# Fitting an antibody Fv to an anti-sigma factor antagonist

An exposed methionine projects from a helix of the target, an anti-sigma factor antagonist from Amycolatopsis acidicola, with arginines and a hydrophobic patch nearby.

Target sequence: MSEFDEVRSLPVRATDLLRVRREDSASVVVLHFTGDIDLSTAGFLAEQLRLAEESAAPPASLVADLEGVGFLGSAGLMVLARQQEQCERRGIPFLIVGSSRAVVRSIEMAGLETVLRVVPTIQEALAV

Starting Fv: VH: QVQLQQSGPDVVRPGVSVKISCKGSGYNFDDYFMHWVKQSHAKSLEWIGVIFPFTGQPKYNQKFKGKAAITVDKSSSTAYLELARLTSEDSAIYYCASSPDIGLFEYWGQGTSVTVSS VL: DIVLTQSPATLSVTPGDSVSLSCRASQTVEDYLHWYQQKSHESPRLLIKYVSTLASGIPSRFSGSGSGTDFTLSINSVETEDFGMYFCQQADDLVLTFGAGTKLELK

Predicted structure:
Amino acid sequence: MSEFDEVRSLPVRATDLLRVRREDSASVVVLHFTGDIDLSTAGFLAEQLRLAEESAAPPASLVADLEGVGFLGSAGLMVLARQQEQCERRGIPFLIVGSSRAVVRSIEMAGLETVLRVVPTIQEALAV
Amino acid sequence: QVQLQQSGPDVVRPGVSVKISCKGSGYNFDDYFMHWVKQSHAKSLEWIGVIFPFTGQPKYNQKFKGKAAITVDKSSSTAYLELARLTSEDSAIYYCASSPDIGLFEYWGQGTSVTVSS
Amino acid sequence: DIVLTQSPATLSVTPGDSVSLSCRASQTVEDYLHWYQQKSHESPRLLIKYVSTLASGIPSRFSGSGSGTDFTLSINSVETEDFGMYFCQQADDLVLTFGAGTKLELK
């Protein structure tokens, strides 16, 4: 009955923490991110996307679910743009799930709305 | 440390254009949003627009569309603000400001005074 | 555009006084509200980001509070170097806007 039941005593403000939950199926790898994507966490984002891409074989797709992301800064935007280029070279569809202000406005303000494929729900990402 | 160095003051006639520069140093220029802000004699601050140097794609306050053009030269780590068809209402101090955060003005240039004189 | 209304326009104080500066938004800006200080003949300086987080190097006598539409910058025991203009700024909308400022001056 018991799931993991971890009591964290007090992390120093989790503003720099980023966590991921991975879901794999025959046709898609989904990474669910929660936290902030800034300079201190962008490397973790990049590593998780790289690992998921390596385990995905065409025509499988890669989905980055950013609905749990409270901050998406410039370092994260750079990571997402580079991952899109990498996935294109391998013929792997790369989709971003995001409807929050933190995600949608960051991508738009950076001029990446024509480069990145952003959909508002995981259901839409899975229908591609 | 992050530094933003702007071009010197300009005194110009009505109807001409000016181009203000802002050179960034002490950080990876491509990775930070670059904003431009106008401060008039009433000391009010107005956001003009932003560019992300990695993409080179500016976004503007609608109020300044047709007046302002924001560009970057990544090879020299320099952002530019061009102001067209100047009138006396364009006389102000113009600041560049930078941050990895959208909508936050963490680092500021020293300001560039533009005076439109007939 | 989101209008930010700062009050009072001018606040005259003696060093050692504690003061509060108000910023009210025309609609909710959630916690996307920042504060800047501008001393005479200087560029603005970031004081507080996201309502209540002090920027690097800012003394702890500065604090921010509020939510939604009503925000406050507080200075506990004003020092002579604190005189100048204080601006709030919102980043909830794509169009970024500033308040008109509060001037903090020596009584």
């Amino acid at each position: 009955m018991s799931e993991f039941d971890e009591v964290r005593s007090l992390p120093v403000r989790a503003t720099d923490l980023l966590r991921v939950r991975r879901e794999d199926s025959a046709s898609v790898v989904v990474l669910h991110f929660t936290g902030d994507i800034d300079l201190s966490t962008a490397g973790f984002l990049a590593e998780q996307l790289r690992l998921a891409e390596e385990s995905a074989a065409p025509p499988a797709s890669l989905v980055a679910d950013l609905e749990g992301v409270g901050f998406l800064g410039s370092a994260g935007l750079m990571v997402l743009a580079r991952q899109q280029e990498q996935c294109e070279r391998r013929g792997i569809p790369f989709l971003i799930v995001g409807s929050s202000r933190a995600v949608v406005r960051s991508i738009e303000m950076a001029g990446l709305e024509t480069v990145l494929r952003v959909v508002p729900t995981i259901q839409e990402a899975l229908a591609v | 440390q992050v530094q933003l160095q702007q071009s010197g003051p300009d005194v110009v006639r009505p109807g001409v254009s000016v181009k203000i520069s802002c050179k960034g140093s002490g950080y990876n220029f491509d990775d930070y949003f670059m904003h431009w802000v106008k401060q008039s004699h009433a000391k009010s601050l107005e956001w003009i627009g932003v560019i992300f140097p990695f993409t080179g794609q500016p976004k503007y306050n609608q109020k300044f569309k047709g007046k302002a053009a924001i560009t970057v030269d990544k090879s020299s780590s320099t952002a530019y603000l061009e102001l067209a068809r100047l009138t006396s209402e364009d006389s102000a101090i113009y600041y560049c400001a930078s941050s990895p955060d959208i909508g936050l003005f963490e680092y500021w240039g020293q300001g560039t005074s533009v005076t439109v004189s007939s | 555009d989101i209008v930010l209304t700062q009050s009072p326009a001018t606040l005259s104080v003696t060093p050692g006084d504690s003061v509060s500066l108000s910023c009210r938004a025309s609609q909710t800006v959630e916690d996307y509200l920042h504060w800047y200080q501008q001393k005479s003949h200087e560029s603005p300086r970031l004081l507080i980001k996201y309502v209540s987080t002090l920027a690097s190097g800012i003394p702890s006598r500065f604090s921010g509070s509020g939510s939604g539409t009503d925000f406050t910058l507080s200075i506990n025991s004003v020092e002579t170097e604190d005189f100048g203009m204080y601006f709030c700024q919102q980043a909830d909308d794509l169009v970024l806007t500033f308040g008109a400022g509060t001037k903090l001056e020596l009584k």

All structures and binding outcomes here come from a structure prediction model, and none from an assay. Binder residues are marked HC (heavy chain) or LC (light chain), and unmarked residues belong to the target. Numbering is sequential along each chain. Every candidate is built on and compared with the reference, the best design so far.

## 1. HC Pro100→Glu

Q: HC Pro100, in CDR-H3, shares a backbone hydrogen bond with Ser74. How does glutamate fare there?

A: It outperforms the starting design in silico and becomes the reference. Glutamate keeps that bond, rests against Asp38 and Leu39, and hydrogen-bonds to the Leu39 backbone. This added anchor probably outweighs repulsion from the negative Asp38.

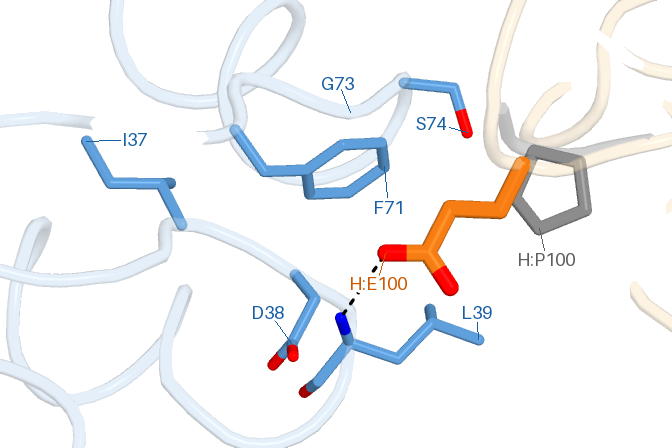
HC Pro100→Glu near Asp38, Leu39 and Ser74, with the old side chain gray, the new one orange and target residues blue. The close-ups each come from a single predicted structure, whose polar contacts are dashed; some don't hold up in repeat predictions, and the text doesn't count them.

## 2. HC Glu100→Leu

Q: HC Glu100 contacts Asp38, Leu39 and Ser74. What happens when leucine replaces it?

A: The candidate underperforms in silico, so glutamate stays. Leucine still meets Leu39 and Ser74, but loses the Asp38 contact and the hydrogen bond to Leu39. That bond seems worth more than relief from the like charges.

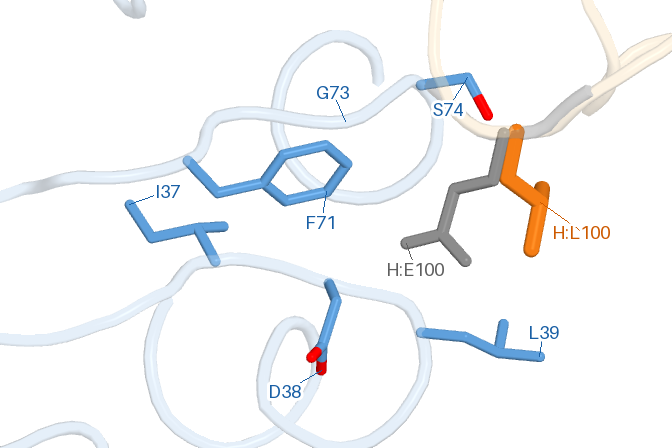
HC Glu100→Leu beside Asp38, Leu39 and Ser74.

## 3. HC Ile102→His

Q: HC Ile102, in CDR-H3, leans on Met109, the exposed methionine. How does histidine compare?

A: Histidine outperforms isoleucine in silico and is carried forward. It contacts Arg105, Ser106 and Met109, while HC Phe33 and HC Val50 regain Met109 contacts lost in candidate 1. A flat, polar ring may better suit this partly polar helix face.

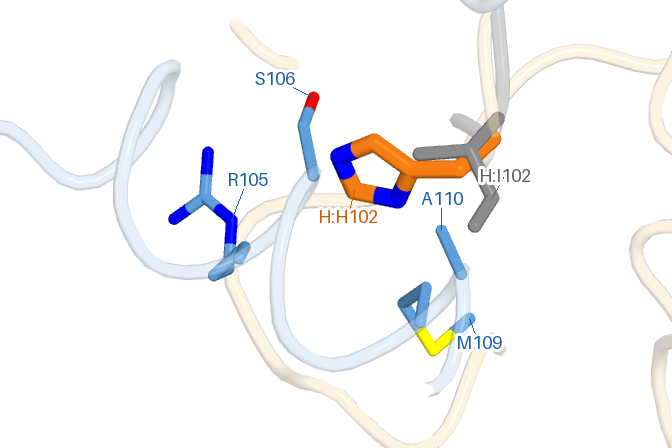
HC Ile102→His with Arg105, Ser106 and Met109.

## 4. HC Phe105→Leu

Q: HC Phe105, further along CDR-H3, has no consistent target contact. What does leucine do?

A: The two are about level in silico, and the reference stands. Leucine also stays clear of the target, which probably explains the indifference.

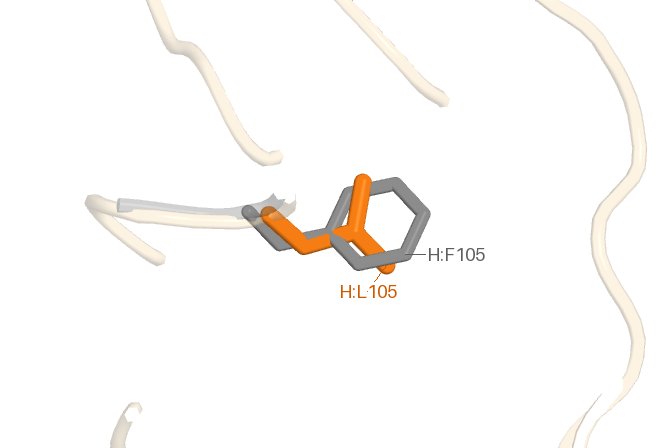
HC Phe105→Leu, with no target residue near enough to draw.

## 5. LC Asp92→Asn

Q: LC Asp92, in CDR-L3, forms a salt bridge with Arg101 and bonds to Arg105 through its backbone. What follows from neutralizing it?

A: The candidate roughly matches the reference in silico and is not kept. Asparagine hydrogen-bonds to Arg101 through both side chain and backbone, perhaps compensating for the salt bridge. The Arg105 bond disappears, as does the contact between LC Leu94 and Glu108.

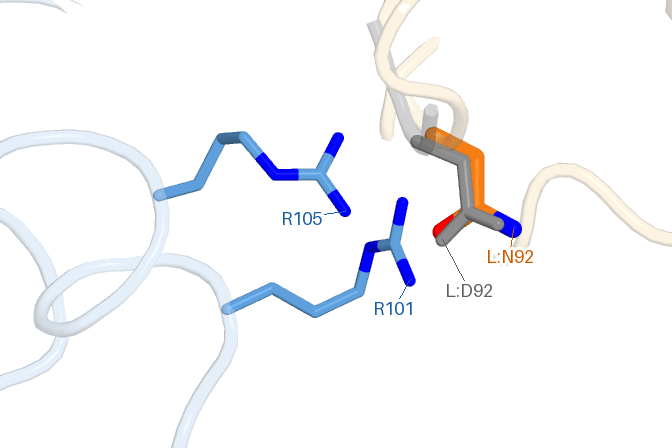
LC Asp92→Asn beside Arg101 and Arg105.

## 6. HC Phe33→Leu/HC Phe52→Trp/HC Glu100→Asp

Q: HC Phe33 (CDR-H1) and HC Phe52 (CDR-H2) both cover Ser74, Leu77 and Ala110, and reach Met109 and Met78 respectively. HC Glu100 meets Leu39, Phe71 and Ser74. How does resizing all three turn out?

A: It underperforms by a wide margin in silico and is dropped. Leucine retains only Ala110, and aspartate only the Ser74 backbone bond. Tryptophan adds Leu112, but nearby HC Thr55 loses its bond to Ala110. The shorter side chains may lack reach, though no single change can be blamed.

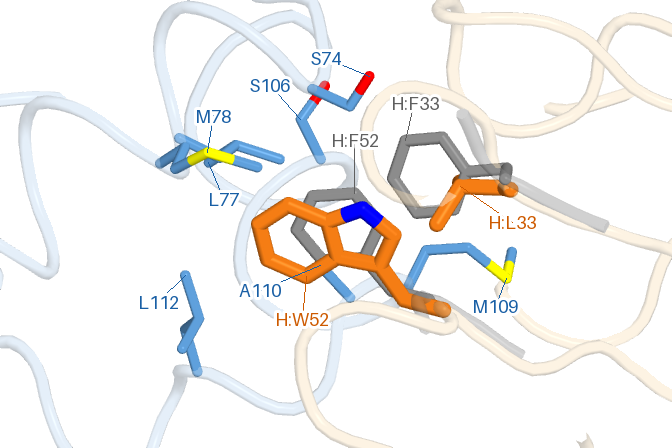
HC Phe33→Leu/HC Phe52→Trp near Leu77, Met78 and Ala110.

## 7. HC Gln57→Phe

Q: HC Gln57, in CDR-H2, grazes Gly111. What does an aromatic ring do here?

A: The result is a near tie in silico, so glutamine remains. Phenylalanine likewise only brushes Gly111, apparently burying little extra surface.

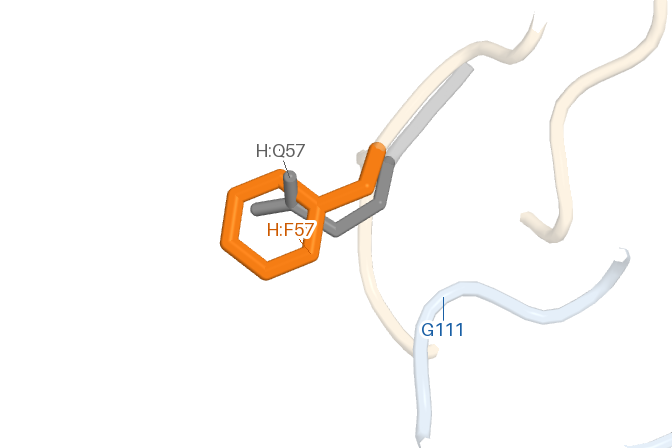
HC Gln57→Phe next to Gly111.

## 8. HC Tyr32→Asp/HC Asp101→Leu/LC Asp92→Glu

Q: HC Tyr32 (CDR-H1) skims Leu39 and Ser74, HC Asp101 (CDR-H3) lies against Phe71, and LC Asp92 holds Arg101 and Arg105. How does this combination fare?

A: In silico it underperforms heavily and is discarded. The Phe71 contact and Arg101 salt bridge survive, but the Arg105 bond goes and the new aspartate skims only Ser74. HC Glu100 also stops packing against Leu39 and Phe71. A disturbed fit there is plausible, but the changes cannot be separated.

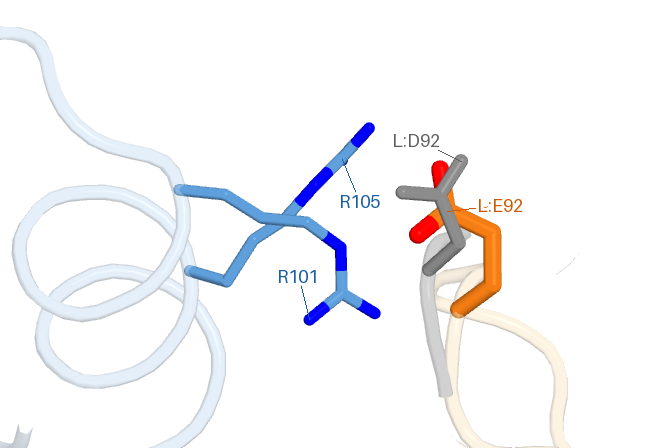
LC Asp92→Glu with Arg101 and Arg105.

## 9. LC Ala91→Leu

Q: LC Ala91, in CDR-L3, makes no lasting target contact. What comes of enlarging it?

A: Little changes in silico, and alanine stays. Leucine brushes Arg105 and Met109, and LC Asp93 gains a salt bridge with Arg105, without evident benefit.

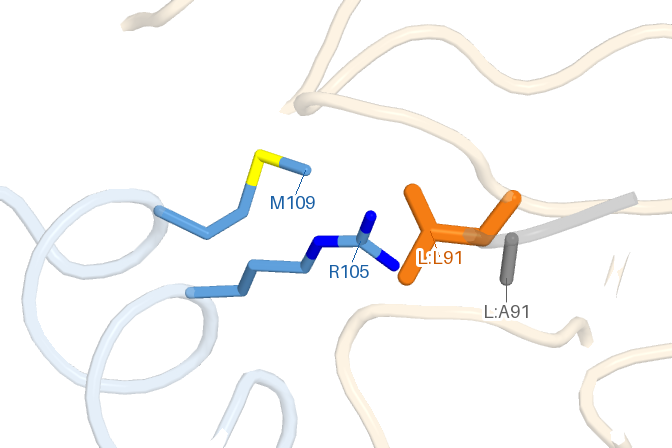
LC Ala91→Leu near Arg105 and Met109.

## 10. HC Thr55→Asn/HC Gln57→Phe/LC Leu96→Tyr

Q: HC Thr55 (CDR-H2) bonds to the Ala110 backbone and touches Leu112, HC Gln57 grazes Gly111, and LC Leu96 (CDR-L3) has no regular target contact. What is the joint effect of changing them?

A: This candidate outperforms the reference in silico, and all three changes are kept. Asparagine preserves the Ala110 bond but leaves Leu112, phenylalanine settles onto Gly111, and tyrosine reaches Met109 as HC Phe33 and HC Val50 release it. HC Gln57→Phe was neutral alone, so the gain likely involves one or both other changes, perhaps through the longer reach of tyrosine.

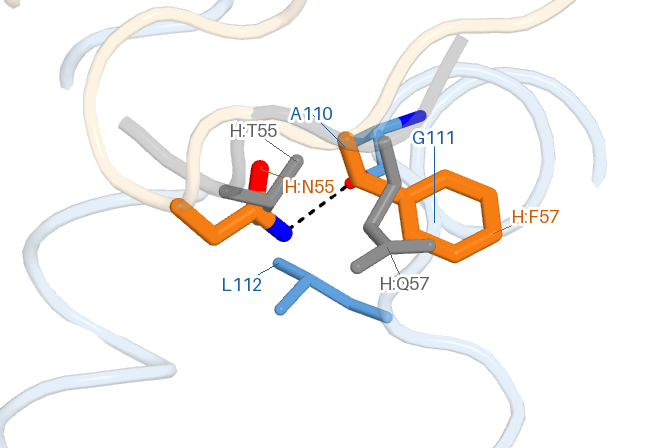
HC Thr55→Asn/HC Gln57→Phe by Ala110, Gly111 and Leu112.

## 11. LC Ala91→Gln

Q: LC Ala91 now lightly touches Arg105. How does glutamine compare?

A: It performs about equally in silico and is not adopted. Glutamine makes the same marginal contact, suggesting that its amide finds no partner on the target. LC Asp92 loses a backbone bond to Arg101.

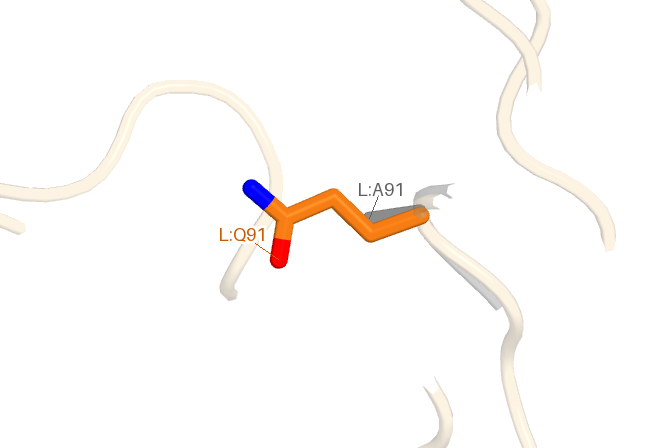
LC Ala91→Gln, with no target residue close enough to show.

## 12. LC Ala91→Gly

Q: What if LC Ala91, with its faint Arg105 contact, loses its side chain?

A: Glycine is on a par with alanine in silico, leaving the reference in place. It has no consistent target contact. Elsewhere, gains and losses may cancel: HC His102 bonds to Ser106 and LC Asp93 pairs with Arg105, while LC Glu30 releases Arg101 and LC Leu94 leaves Arg105 and Glu108.

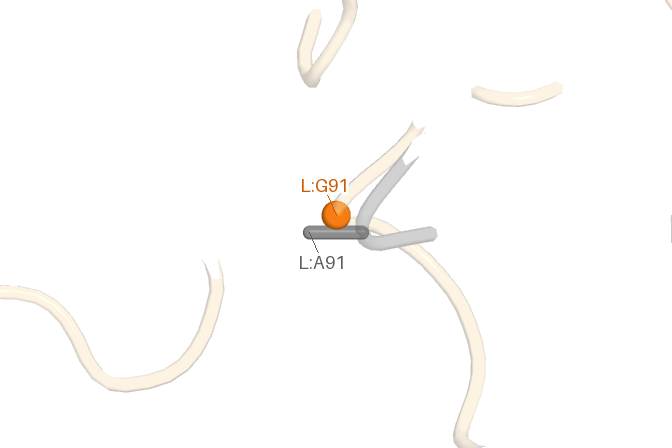
LC Ala91→Gly, with the target too distant to draw.

## 13. LC Tyr32→Phe

Q: LC Tyr32, in CDR-L1, does not reliably meet the target. What does removing its hydroxyl do?

A: The candidate comes out about even in silico and is set aside. Phenylalanine just reaches Arg101, and the hydroxyl appears to contribute little.

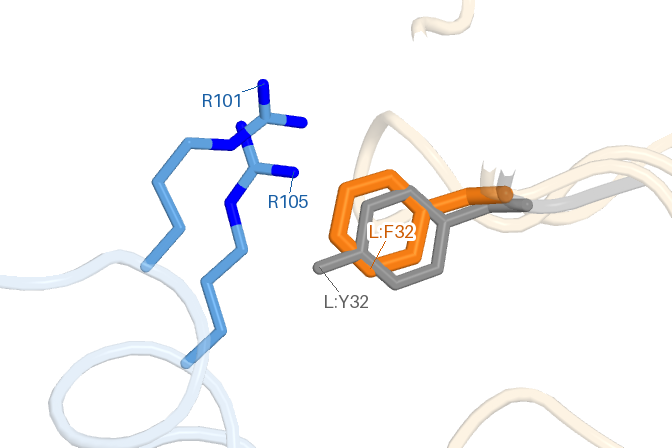
LC Tyr32→Phe near Arg101 and Arg105.

## 14. HC Asp101→Gln

Q: HC Asp101 rests on Phe71. How does a longer, neutral side chain fare?

A: Glutamine underperforms in silico, so aspartate is retained. The Phe71 contact persists, and the contacts do not explain the decline.

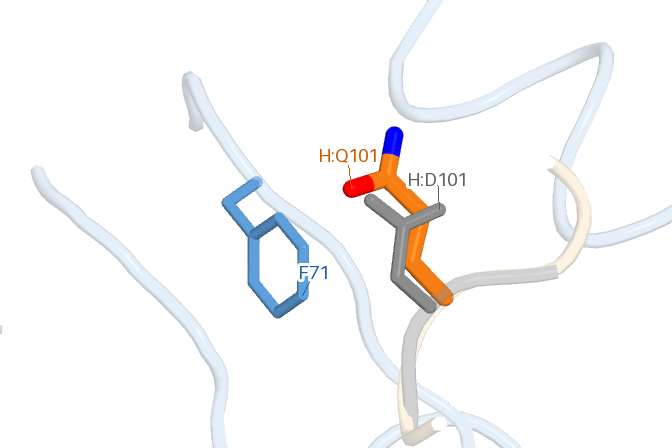
HC Asp101→Gln beside Phe71.

## 15. HC Phe54→Tyr

Q: HC Phe54, in CDR-H2, lies across Met78, Ala81 and Arg82. What comes of adding a hydroxyl?

A: Tyrosine roughly equals phenylalanine in silico and is not carried forward. It keeps those contacts and hydrogen-bonds to Glu85. At the rim of a site, such a bond may merely replace one to water.

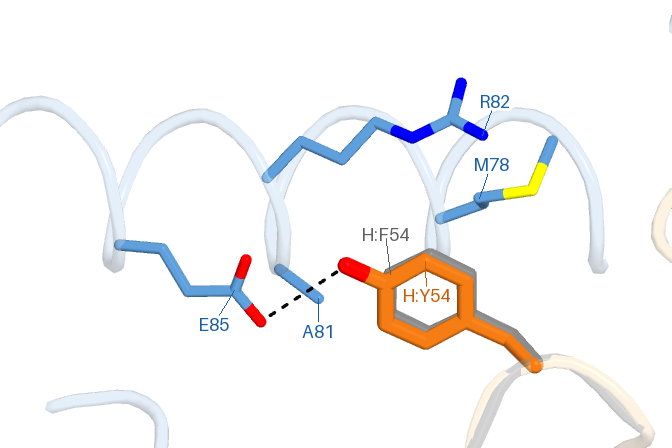
HC Phe54→Tyr with Met78, Ala81, Arg82 and Glu85.

## 16. HC Tyr32→Thr/HC Asp101→Glu/LC Leu94→Phe

Q: HC Tyr32 now sits against Leu39, HC Asp101 meets Phe71, and LC Leu94 (CDR-L3) spans Arg105, Glu108 and Met109. How do their replacements compare?

A: Together they underperform in silico, and none is kept. Threonine leaves Leu39 and only grazes Ser74, glutamate keeps Phe71, and phenylalanine holds Met109 alone. Lost packing may contribute, as may replacing HC Asp101, which was costly in candidate 14.

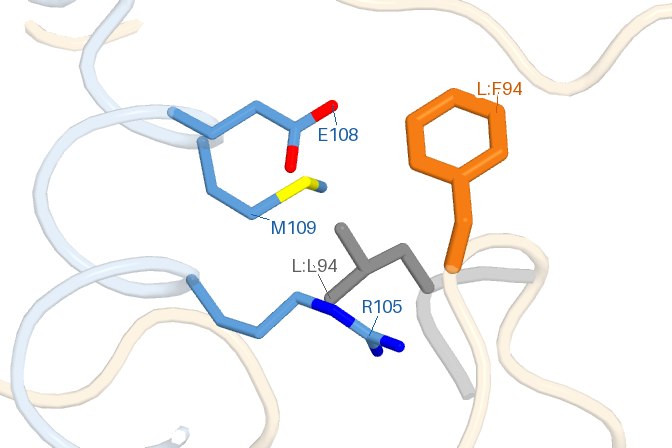
LC Leu94→Phe near Arg105, Glu108 and Met109.

## 17. HC Val50→Ala/HC Ser99→Glu/LC Asp93→Ile

Q: HC Val50 (CDR-H2), HC Ser99 (CDR-H3) and LC Asp93 (CDR-L3) make glancing contacts with Met109, Ser74 and Arg105 respectively. What happens when all three change?

A: The candidate greatly underperforms in silico, and the reference stands. Alanine and isoleucine remain marginal, and glutamate finds no stable target partner. Elsewhere, HC Phe33 regains Met109, but HC Trp47 loses it, HC Asp31 leaves Leu39, and the salt bridge from HC Lys59 to Glu113 breaks. The cost may therefore be indirect, with no one change singled out.

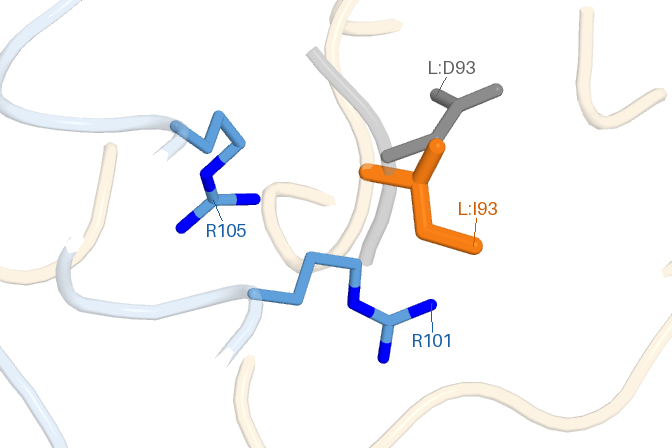
LC Asp93→Ile near Arg101 and Arg105, with the old binder laid onto the new pose.

## The resulting design and what the predictions favor

Candidate 10 is the best overall. It carries HC Thr55→Asn/HC Gln57→Phe/HC Pro100→Glu/HC Ile102→His/LC Leu96→Tyr and far outperforms the start in silico, with a confidently predicted interface.

Final Fv: VH: QVQLQQSGPDVVRPGVSVKISCKGSGYNFDDYFMHWVKQSHAKSLEWIGVIFPFNGFPKYNQKFKGKAAITVDKSSSTAYLELARLTSEDSAIYYCASSEDHGLFEYWGQGTSVTVSS VL: DIVLTQSPATLSVTPGDSVSLSCRASQTVEDYLHWYQQKSHESPRLLIKYVSTLASGIPSRFSGSGSGTDFTLSINSVETEDFGMYFCQQADDLVYTFGAGTKLELK

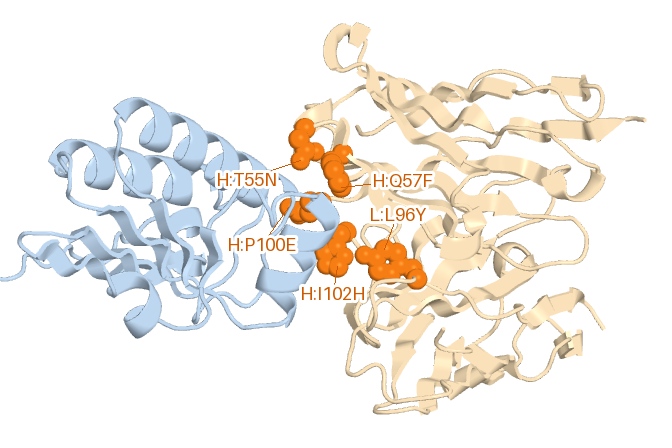
The final complex, with the target pale blue, the binder pale orange and side chains that differ from the start as orange spheres.

The clearest predicted preferences lie in CDR-H3: glutamate at HC 100 to reach the Leu39 backbone, aspartate at HC 101 beside Phe71, and histidine at HC 102 against Arg105, Ser106 and Met109.

The favored design also covers the patch around Leu77, Met78 and Ala110 with aromatic rings at HC 33, HC 52 and HC 54, and surrounds Met109 with HC Trp47, LC Leu94 and LC Tyr96. HC Asn55 bonds to the Ala110 backbone, LC Glu30 and LC Asp92 pair with Arg101, and HC Lys59 pairs with Glu113. Most of these roles rest on modelled contacts or combined changes. Tyrosine is tolerated at HC 54 and asparagine at LC 92, while the changes tried at LC 32, LC 91 and HC 105 offer little.

The predictions argue against giving up the side-chain hydrogen bond at HC 100 or replacing HC Asp101. Less certainly, since these changes came only in groups, they disfavor shrinking HC Tyr32, HC Phe33 or HC Val50, enlarging HC Ser99 or LC Leu94, and making LC Asp93 hydrophobic.